Substitutions in a minibinder against endoribonuclease YbeY

The binder covers a surface of bacterial endoribonuclease YbeY made of several strands, a neighbouring helix and a long loop, where hydrophobic side chains lie among charged ones. The binder itself is a helical protein of 94 residues. Every structure and binding effect described here is computed rather than measured.

Target sequence: MAVLVSGTACAKGINRRRLARTARIVLDALGLGGGELSLRLVHDAEIHGLNRDYRGQDRSTDVLSFSLREGEFAALSPALGDVVISLDTASRQAAENGVTLAEEVDRLLVHGILHLAGYDHEISSREERRMKRKESEMRTLLGHGRRGYSRPFS

Starting binder: DEDEDEEEEEADRVFWANLKAYKLLKKAIKELKAKGVSNADIATFAFELRESVFKNEDEFAPEDFTSSPQLKNPKVRAVYEDSMKKLAEFLAKQ

Modelled complex:
Amino acid sequence: MAVLVSGTACAKGINRRRLARTARIVLDALGLGGGELSLRLVHDAEIHGLNRDYRGQDRSTDVLSFSLREGEFAALSPALGDVVISLDTASRQAAENGVTLAEEVDRLLVHGILHLAGYDHEISSREERRMKRKESEMRTLLGHGRRGYSRPFS
Amino acid sequence: DEDEDEEEEEADRVFWANLKAYKLLKKAIKELKAKGVSNADIATFAFELRESVFKNEDEFAPEDFTSSPQLKNPKVRAVYEDSMKKLAEFLAKQ
């Protein structure tokens, strides 16, 4: 099983099996289909605590990634790491952008997986453009509107 | 549904094991790189560390630390043992 889903957060329109299948599609497209992903669905309070305790940032956020693939050693471990999504923040962002919760969660999932894959939009403008292009590719693969959706991540 | 409960329990265990490993790996790999350790030895370190954390997920105690026979490089072994000691200290403060 390549994608494991944990966490206590639930929301109408979020089906964990569909989300796991979506993650596998994205991982396969990135050449990571042999890896194991841990996906966790949480509320704002838990993601705030994780961000504080493991990333040193005392604030909530929409998505966190904890990579076990540190740089050039990625090919040597089947464990990719964790992606954590706040369904509370995803719900607010979906409403703000006029999209379904499932579409917003898919967007955050893609962003989180790309970080595990080694993309980092904070390094340079070139890396930001690389990541945005790949995000667009994955949104198209998943059947989401590419041109009508442009929301910066938190 | 007992099968769904067991799947969720396993997923929860994997999440927390990965997170513990993440905290240790980030610092330890930086140190191993600075010591000139090969990529192959760093990969063995990362694998052994994650397996050790996962194996001890329910009850983590200092006496569970042993030098892995797979970590033959003394520089790697020293960082591994220090990392596990630091994890035990971190968990004791939780």

Each step makes substitutions in the template, meaning the best design so far, and is compared with it. Substituted residues always belong to the binder.

1. In helix 1, Glu4 to Asp and Lys33 to Phe change residues that only graze target Arg17 and Phe73, respectively. Phe15 to Asp replaces a ring resting against target Arg40, Leu50, Asp82 and Val84. Do these substitutions compromise binding?

Result: Yes, predicted binding is severely compromised, and the template stays. The variant cannot be placed reliably on the target, so its contacts are unknown. Asp15 is the likeliest cause, since it removes hydrophobic packing and would put negative charge near target Asp82, but it is not tested alone.

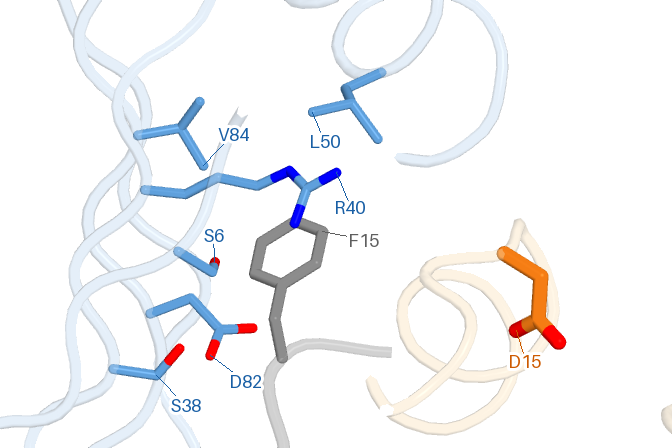
Phe15 to Asp, laid onto the earlier pose near target Arg40, Leu50, Asp82 and Val84, with the old side chain gray, the new one orange and target residues blue. Only one of the repeated predictions is pictured each time, with dashes for its possible hydrogen bonds; the discussion ignores those that don't recur across predictions.

2. Tyr22 to Ser and Lys23 to Tyr in helix 1 accompany Phe47 to Asn in helix 2. Tyr22 lies against target Arg55 and Phe66, Lys23 meets target Tyr54, and Phe47 has no lasting contact. True or false: this variant would outperform the template?

Result: True, it is predicted to bind better, and it becomes the template. Ser22 still touches target Phe66 and hydrogen-bonds to the backbone of target Ser67. Tyr23 rests on target Tyr54, and Asn47 brushes target Ala75. A small residue followed by an aromatic one may fit this patch better, though the credit cannot be divided.

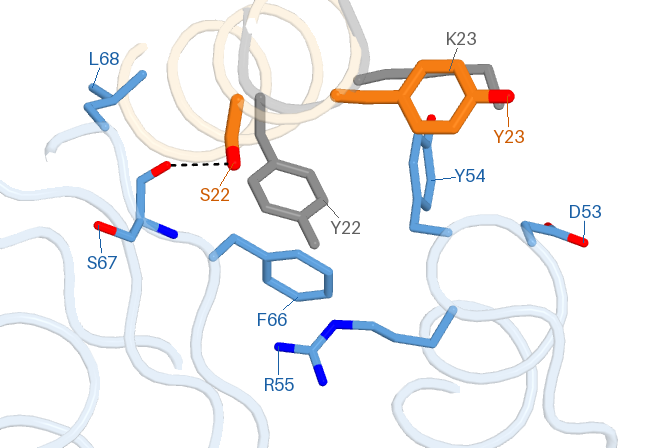
Tyr22 to Ser and Lys23 to Tyr, with target Tyr54, Arg55, Phe66 and Ser67.

3. Ala21 in helix 1 just reaches target Leu68. Is binding lost with Ala21 to Ile?

Result: Yes, modelled binding declines, so Ala21 stays. Ile21 presses against target Leu68, but binder Arg50 loses its packing there, and binder Phe54 leaves target Pro78. The larger, branched side chain probably gains its contact by displacing others.

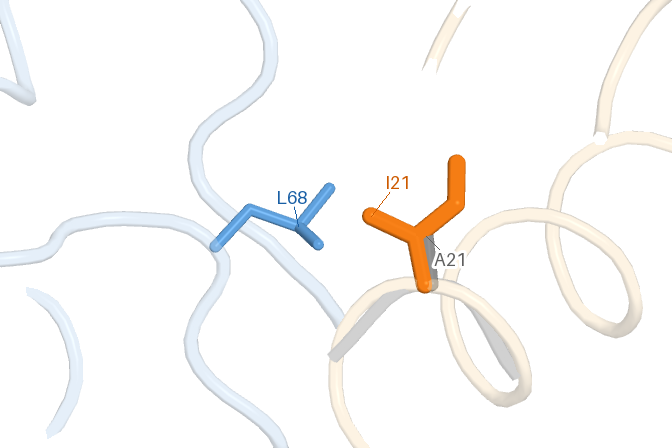
Ala21 to Ile, with target Leu68.

4. Binder Ser22 contacts target Phe66 and Ser67. In helix 2, Asn47 brushes target Ala75, while Glu51 has no stable partner. Are Ser22 to Ala, Asn47 to Asp and Glu51 to Ala expected to increase affinity?

Result: No; little change is expected, and the template stays. Ala22 gives up the hydrogen bond but touches target Phe66 and Leu68. Asp47 hydrogen-bonds to target Ser77, and Ala51 remains out of contact. Binder Arg50 gains a salt bridge to target Glu36 as binder Lys33 loses one to target Glu72, so gains and losses may cancel.

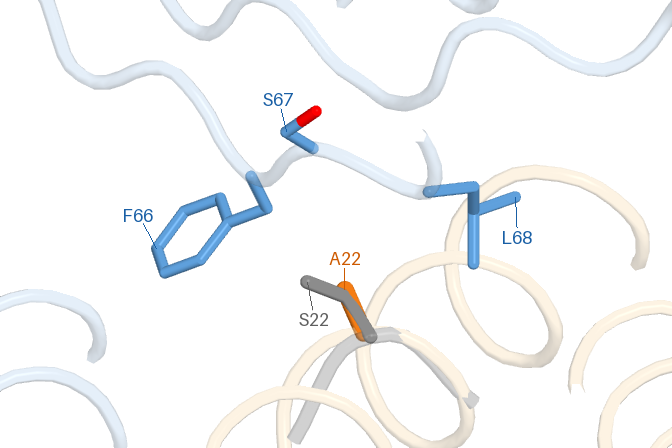
Ser22 to Ala, with target Phe66, Ser67 and Leu68.

5. Glu57 sits in a binder loop without any persistent target contact. How does Glu57 to Arg compare with the template?

Result: It is predicted to outperform the template and takes its place. Arg57 forms a salt bridge with target Glu36, and binder Ala11 regains contact with target Val5. Exchanging a negative charge for a positive one near an acidic residue plausibly explains the gain.

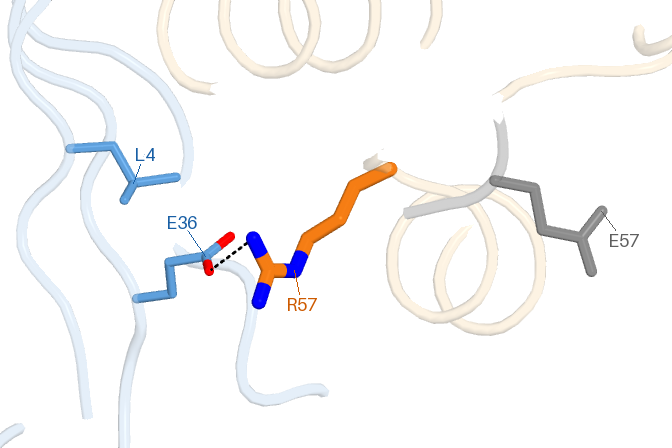
Glu57 to Arg, with target Leu4 and Glu36 and the old binder laid onto the new pose.

6. Ala11 in helix 1 lies along target Leu4, Val5 and Ser6. In helix 2, Ala43 touches target Phe73, while Arg50 meets target Leu68 and Ser77 and hydrogen-bonds to the target backbone at Leu68 and Phe73. Do Ala11 to Ser, Ala43 to Leu and Arg50 to Tyr compromise binding?

Result: Yes, computed binding is compromised, and none is kept. Ser11 adds a hydrogen bond to the backbone of target Val5, and Leu43 also reaches target Leu76. However, Tyr50 lacks the bond to target Phe73, and binder Ser22 loses its bond to target Ser67. A rigid ring may suit the loop poorly, but either companion substitution could contribute.

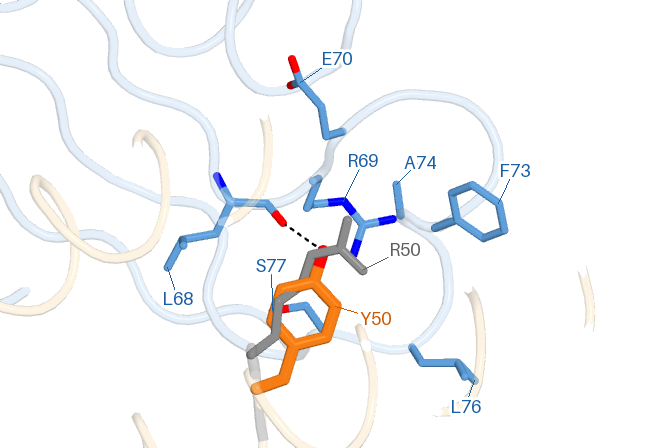
Arg50 to Tyr, with target Leu68, Phe73 and Ser77.

7. In helix 1, Trp16 leans on target Arg40, while Asn18 touches target Leu68 and hydrogen-bonds to target Asp82. Asn39 in helix 2 meets target Phe73. True or false: a variant with Trp16 to Gln, Asn18 to Arg and Asn39 to Lys would outperform the template?

Result: False, it is predicted to underperform by a wide margin and is dropped. Arg18 hydrogen-bonds to target Ser38 and forms a salt bridge with target Asp82, as Lys39 does with target Glu72. Yet Gln16 only skims target Tyr54, and binder Ala11 loses its strand contacts. The new charge pairs apparently cannot make up for disturbed packing along helix 1.

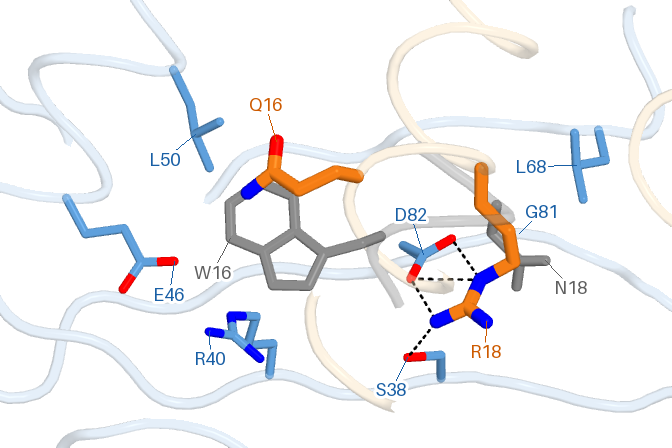
Asn18 to Arg and Trp16 to Gln, with target Ser38, Arg40, Leu68 and Asp82.

8. In helix 1, Asp12 forms a salt bridge with target Arg40, and Lys20 grazes target Tyr54. Ile42 in helix 2 rests on target Phe73. Is binding lost with Asp12 to His, Lys20 to Glu and Ile42 to Met?

Result: Yes, predicted binding declines, and the template stays. Glu20 hydrogen-bonds to target Tyr54 and Met42 still meets target Phe73, but His12 hardly reaches target Arg40. The missing salt bridge is a plausible cause, though binder Phe15 also loses contact with target Leu50.

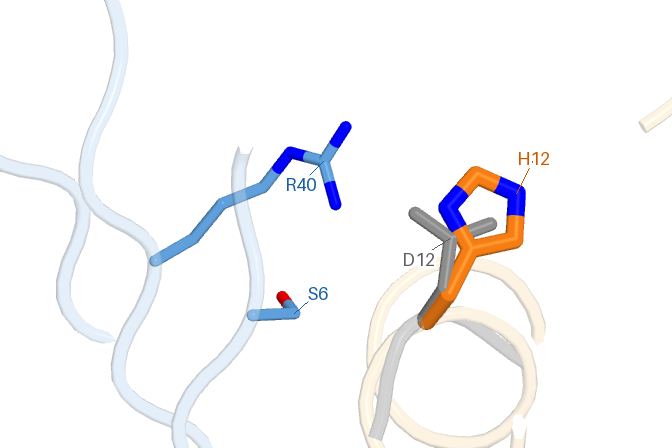
Asp12 to His, with target Ser6 and Arg40.

9. Binder Ile42 touches target Phe73, and binder Arg57 pairs with target Glu36. Are Ile42 to Val and Arg57 to Tyr expected to increase affinity?

Result: No; about the same affinity is expected, and neither is kept. Val42 falls out of steady contact, and Tyr57 only brushes target Glu36 and Ala79. The gain in step 5 may therefore owe as much to removing glutamate as to the salt bridge, although new contacts, such as binder Leu25 with target Leu68, could be compensating here.

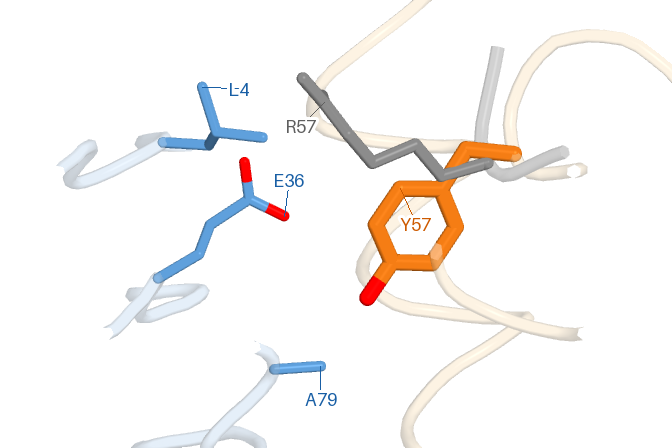
Arg57 to Tyr, with target Leu4, Glu36 and Ala79.

10. Glu10 in helix 1 has no regular target partner, while Arg50 in helix 2 holds the target backbone at Leu68 and Phe73 by hydrogen bonds. How does a variant with Glu10 to Leu and Arg50 to Val compare with the template?

Result: It is predicted to bind better and becomes the template. Leu10 also stays out of contact. Val50 gives up the hydrogen bonds and nestles against target Leu68, Ala75 and Ser77, while binder Asn18, Leu19 and Leu25 gain packing. A compact hydrophobic residue may let both helices settle more snugly, but an indirect contribution from Leu10 cannot be excluded.

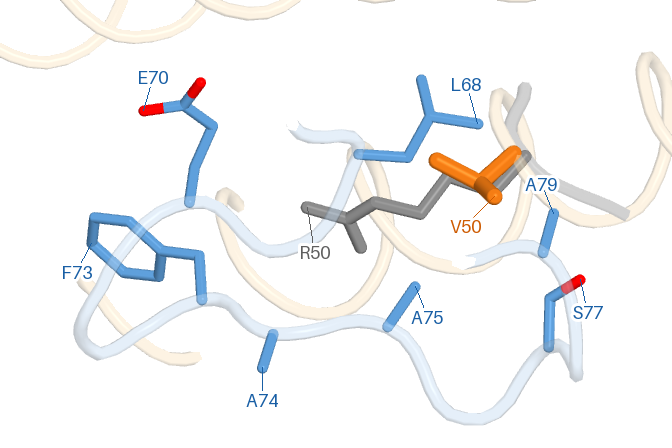
Arg50 to Val, with target Leu68, Phe73, Ala75 and Ser77.

11. Ser22 in helix 1 touches target Phe66 and hydrogen-bonds to the backbone of target Ser67. Does Ser22 to Ala alone compromise binding?

Result: No, modelled binding is essentially intact, and the template stays. Ala22 keeps the contact with target Phe66 without the hydrogen bond. Together with steps 2 and 4, this suggests that small size matters more here than the hydroxyl.

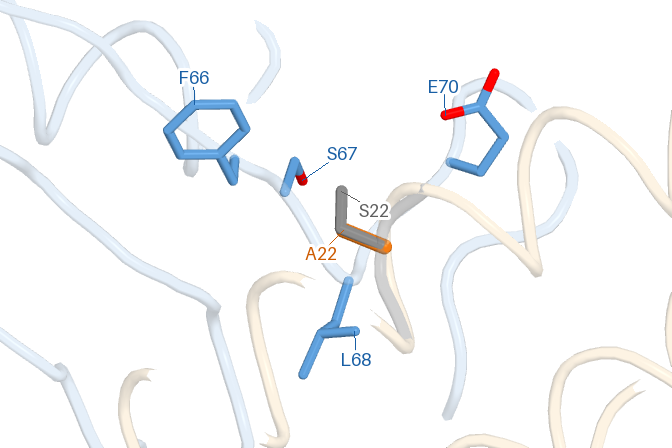
Ser22 to Ala, with target Phe66, Ser67, Leu68 and Glu70.

12. Ala46 in helix 2 lightly touches target Phe73 and Ala75. True or false: the Ala46 to Leu variant would outperform the template?

Result: False, the two are predicted roughly to tie, so Ala46 stays. Leu46 reaches target Glu70, and helix 2 gains other loop contacts, but binder Leu25 and Lys26 lose their contacts with that glutamate. One helix seems to gain what the other gives up.

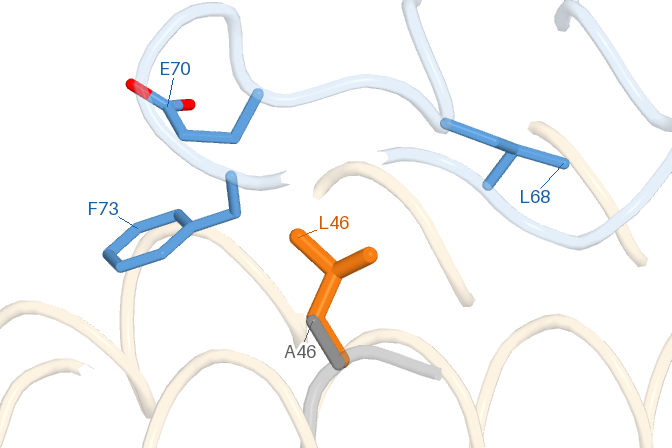
Ala46 to Leu, with target Leu68, Glu70 and Phe73.

13. Leu19 in helix 1 sits among target Leu50, Tyr54 and Phe66, its backbone hydrogen-bonded to target Asp82. Asn39 in helix 2 meets target Phe73. Is binding lost with Leu19 to Asp and Asn39 to Phe?

Result: Yes, predicted binding declines sharply, and both are dropped. Asp19 touches and hydrogen-bonds to target Tyr54 but loses the other partners, while Phe39 lies against target Glu72 and Phe73. A carboxylate in a hydrophobic patch near target Asp82 is the likelier cause, though the pair is not separated.

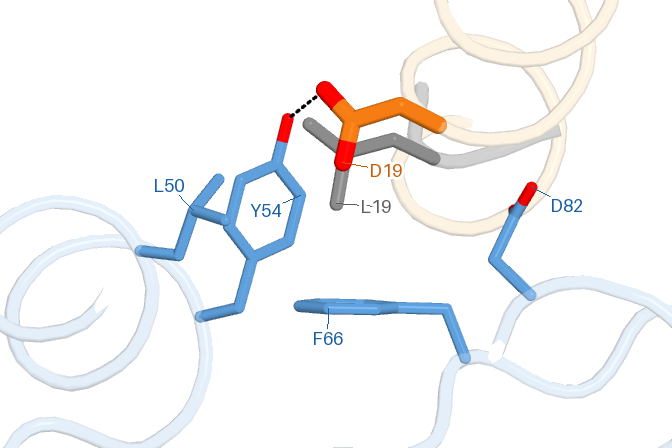
Leu19 to Asp, with target Leu50, Tyr54, Phe66 and Asp82.

14. Asn47 in helix 2 hydrogen-bonds to the backbone of target Leu76. Is Asn47 to Met expected to increase affinity?

Result: No; no real change is expected, and Asn47 stays. Met47 loses the bond and merely skims target Ala75. That bond probably adds little, perhaps because water can satisfy the same groups.

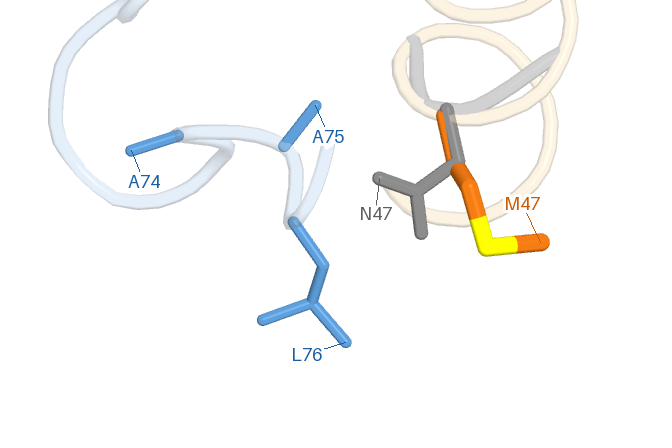
Asn47 to Met, with target Ala74, Ala75 and Leu76.

15. Binder Leu19 contacts target Leu50, Tyr54 and Phe66. How does Leu19 to Val compare with the template?

Result: It is predicted to roughly match the template, which stays. Val19 no longer reaches target Leu50 but keeps both aromatic partners and the backbone bond to target Asp82. Binder Trp16 picks up the lost contact. Read with step 13, this suggests that hydrophobic character matters more here than exact length.

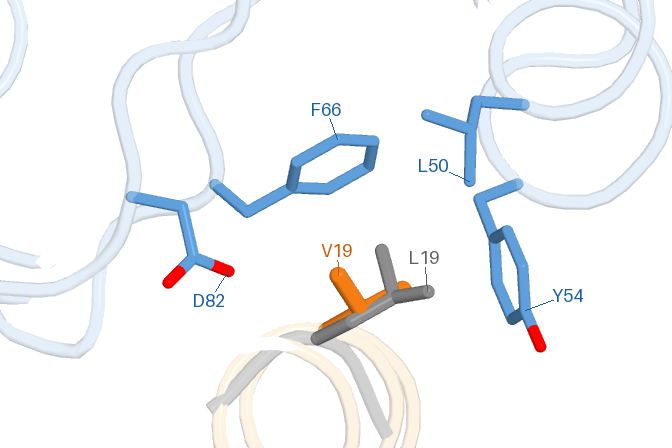
Leu19 to Val, with target Leu50, Tyr54, Phe66 and Asp82.

The best design of the series is the variant from step 10. It carries Glu10 to Leu, Tyr22 to Ser, Lys23 to Tyr, Phe47 to Asn, Arg50 to Val and Glu57 to Arg. Its interface is modelled with confidence, and it is predicted to bind far better than the starting binder.

Final binder: DEDEDEEEELADRVFWANLKASYLLKKAIKELKAKGVSNADIATFANELVESVFKNRDEFAPEDFTSSPQLKNPKVRAVYEDSMKKLAEFLAKQ

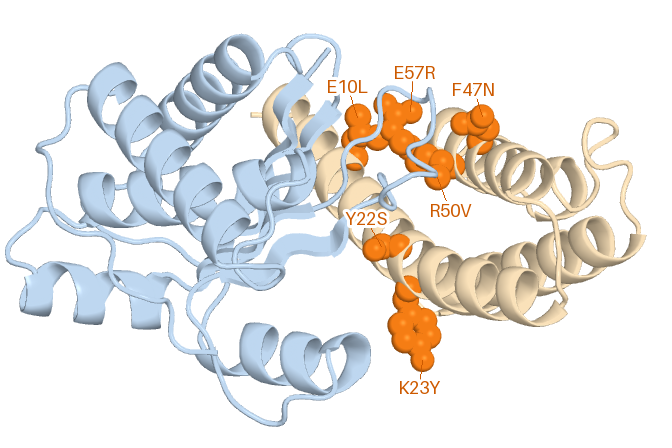
The final complex, with the target pale blue, the binder pale orange and side chains that differ from the start as orange spheres.

Against this target, the predictions favor a hydrophobic centre on binder helix 1: Phe15 against target Arg40, Leu50 and Val84, and leucine or valine at position 19 against target Tyr54 and Phe66. Around it, they favor binder Ala11 on the target strand, Asp12 and Trp16 at target Arg40, Asn18 at target Asp82, small residues at binder positions 21 and 22, and Tyr23 on target Tyr54. Beyond helix 1, they favor compact Val50 against the target's long loop and a non-acidic residue at binder position 57, near target Glu36. Many of these preferences are inferred from grouped substitutions, while binder positions 46 and 47 tolerate the single changes tried.

The predictions argue against acidic residues at binder positions 15 and 19, extra bulk at 21 and possibly 18, and new salt bridges or hydrogen bonds that come at the cost of packing along helix 1.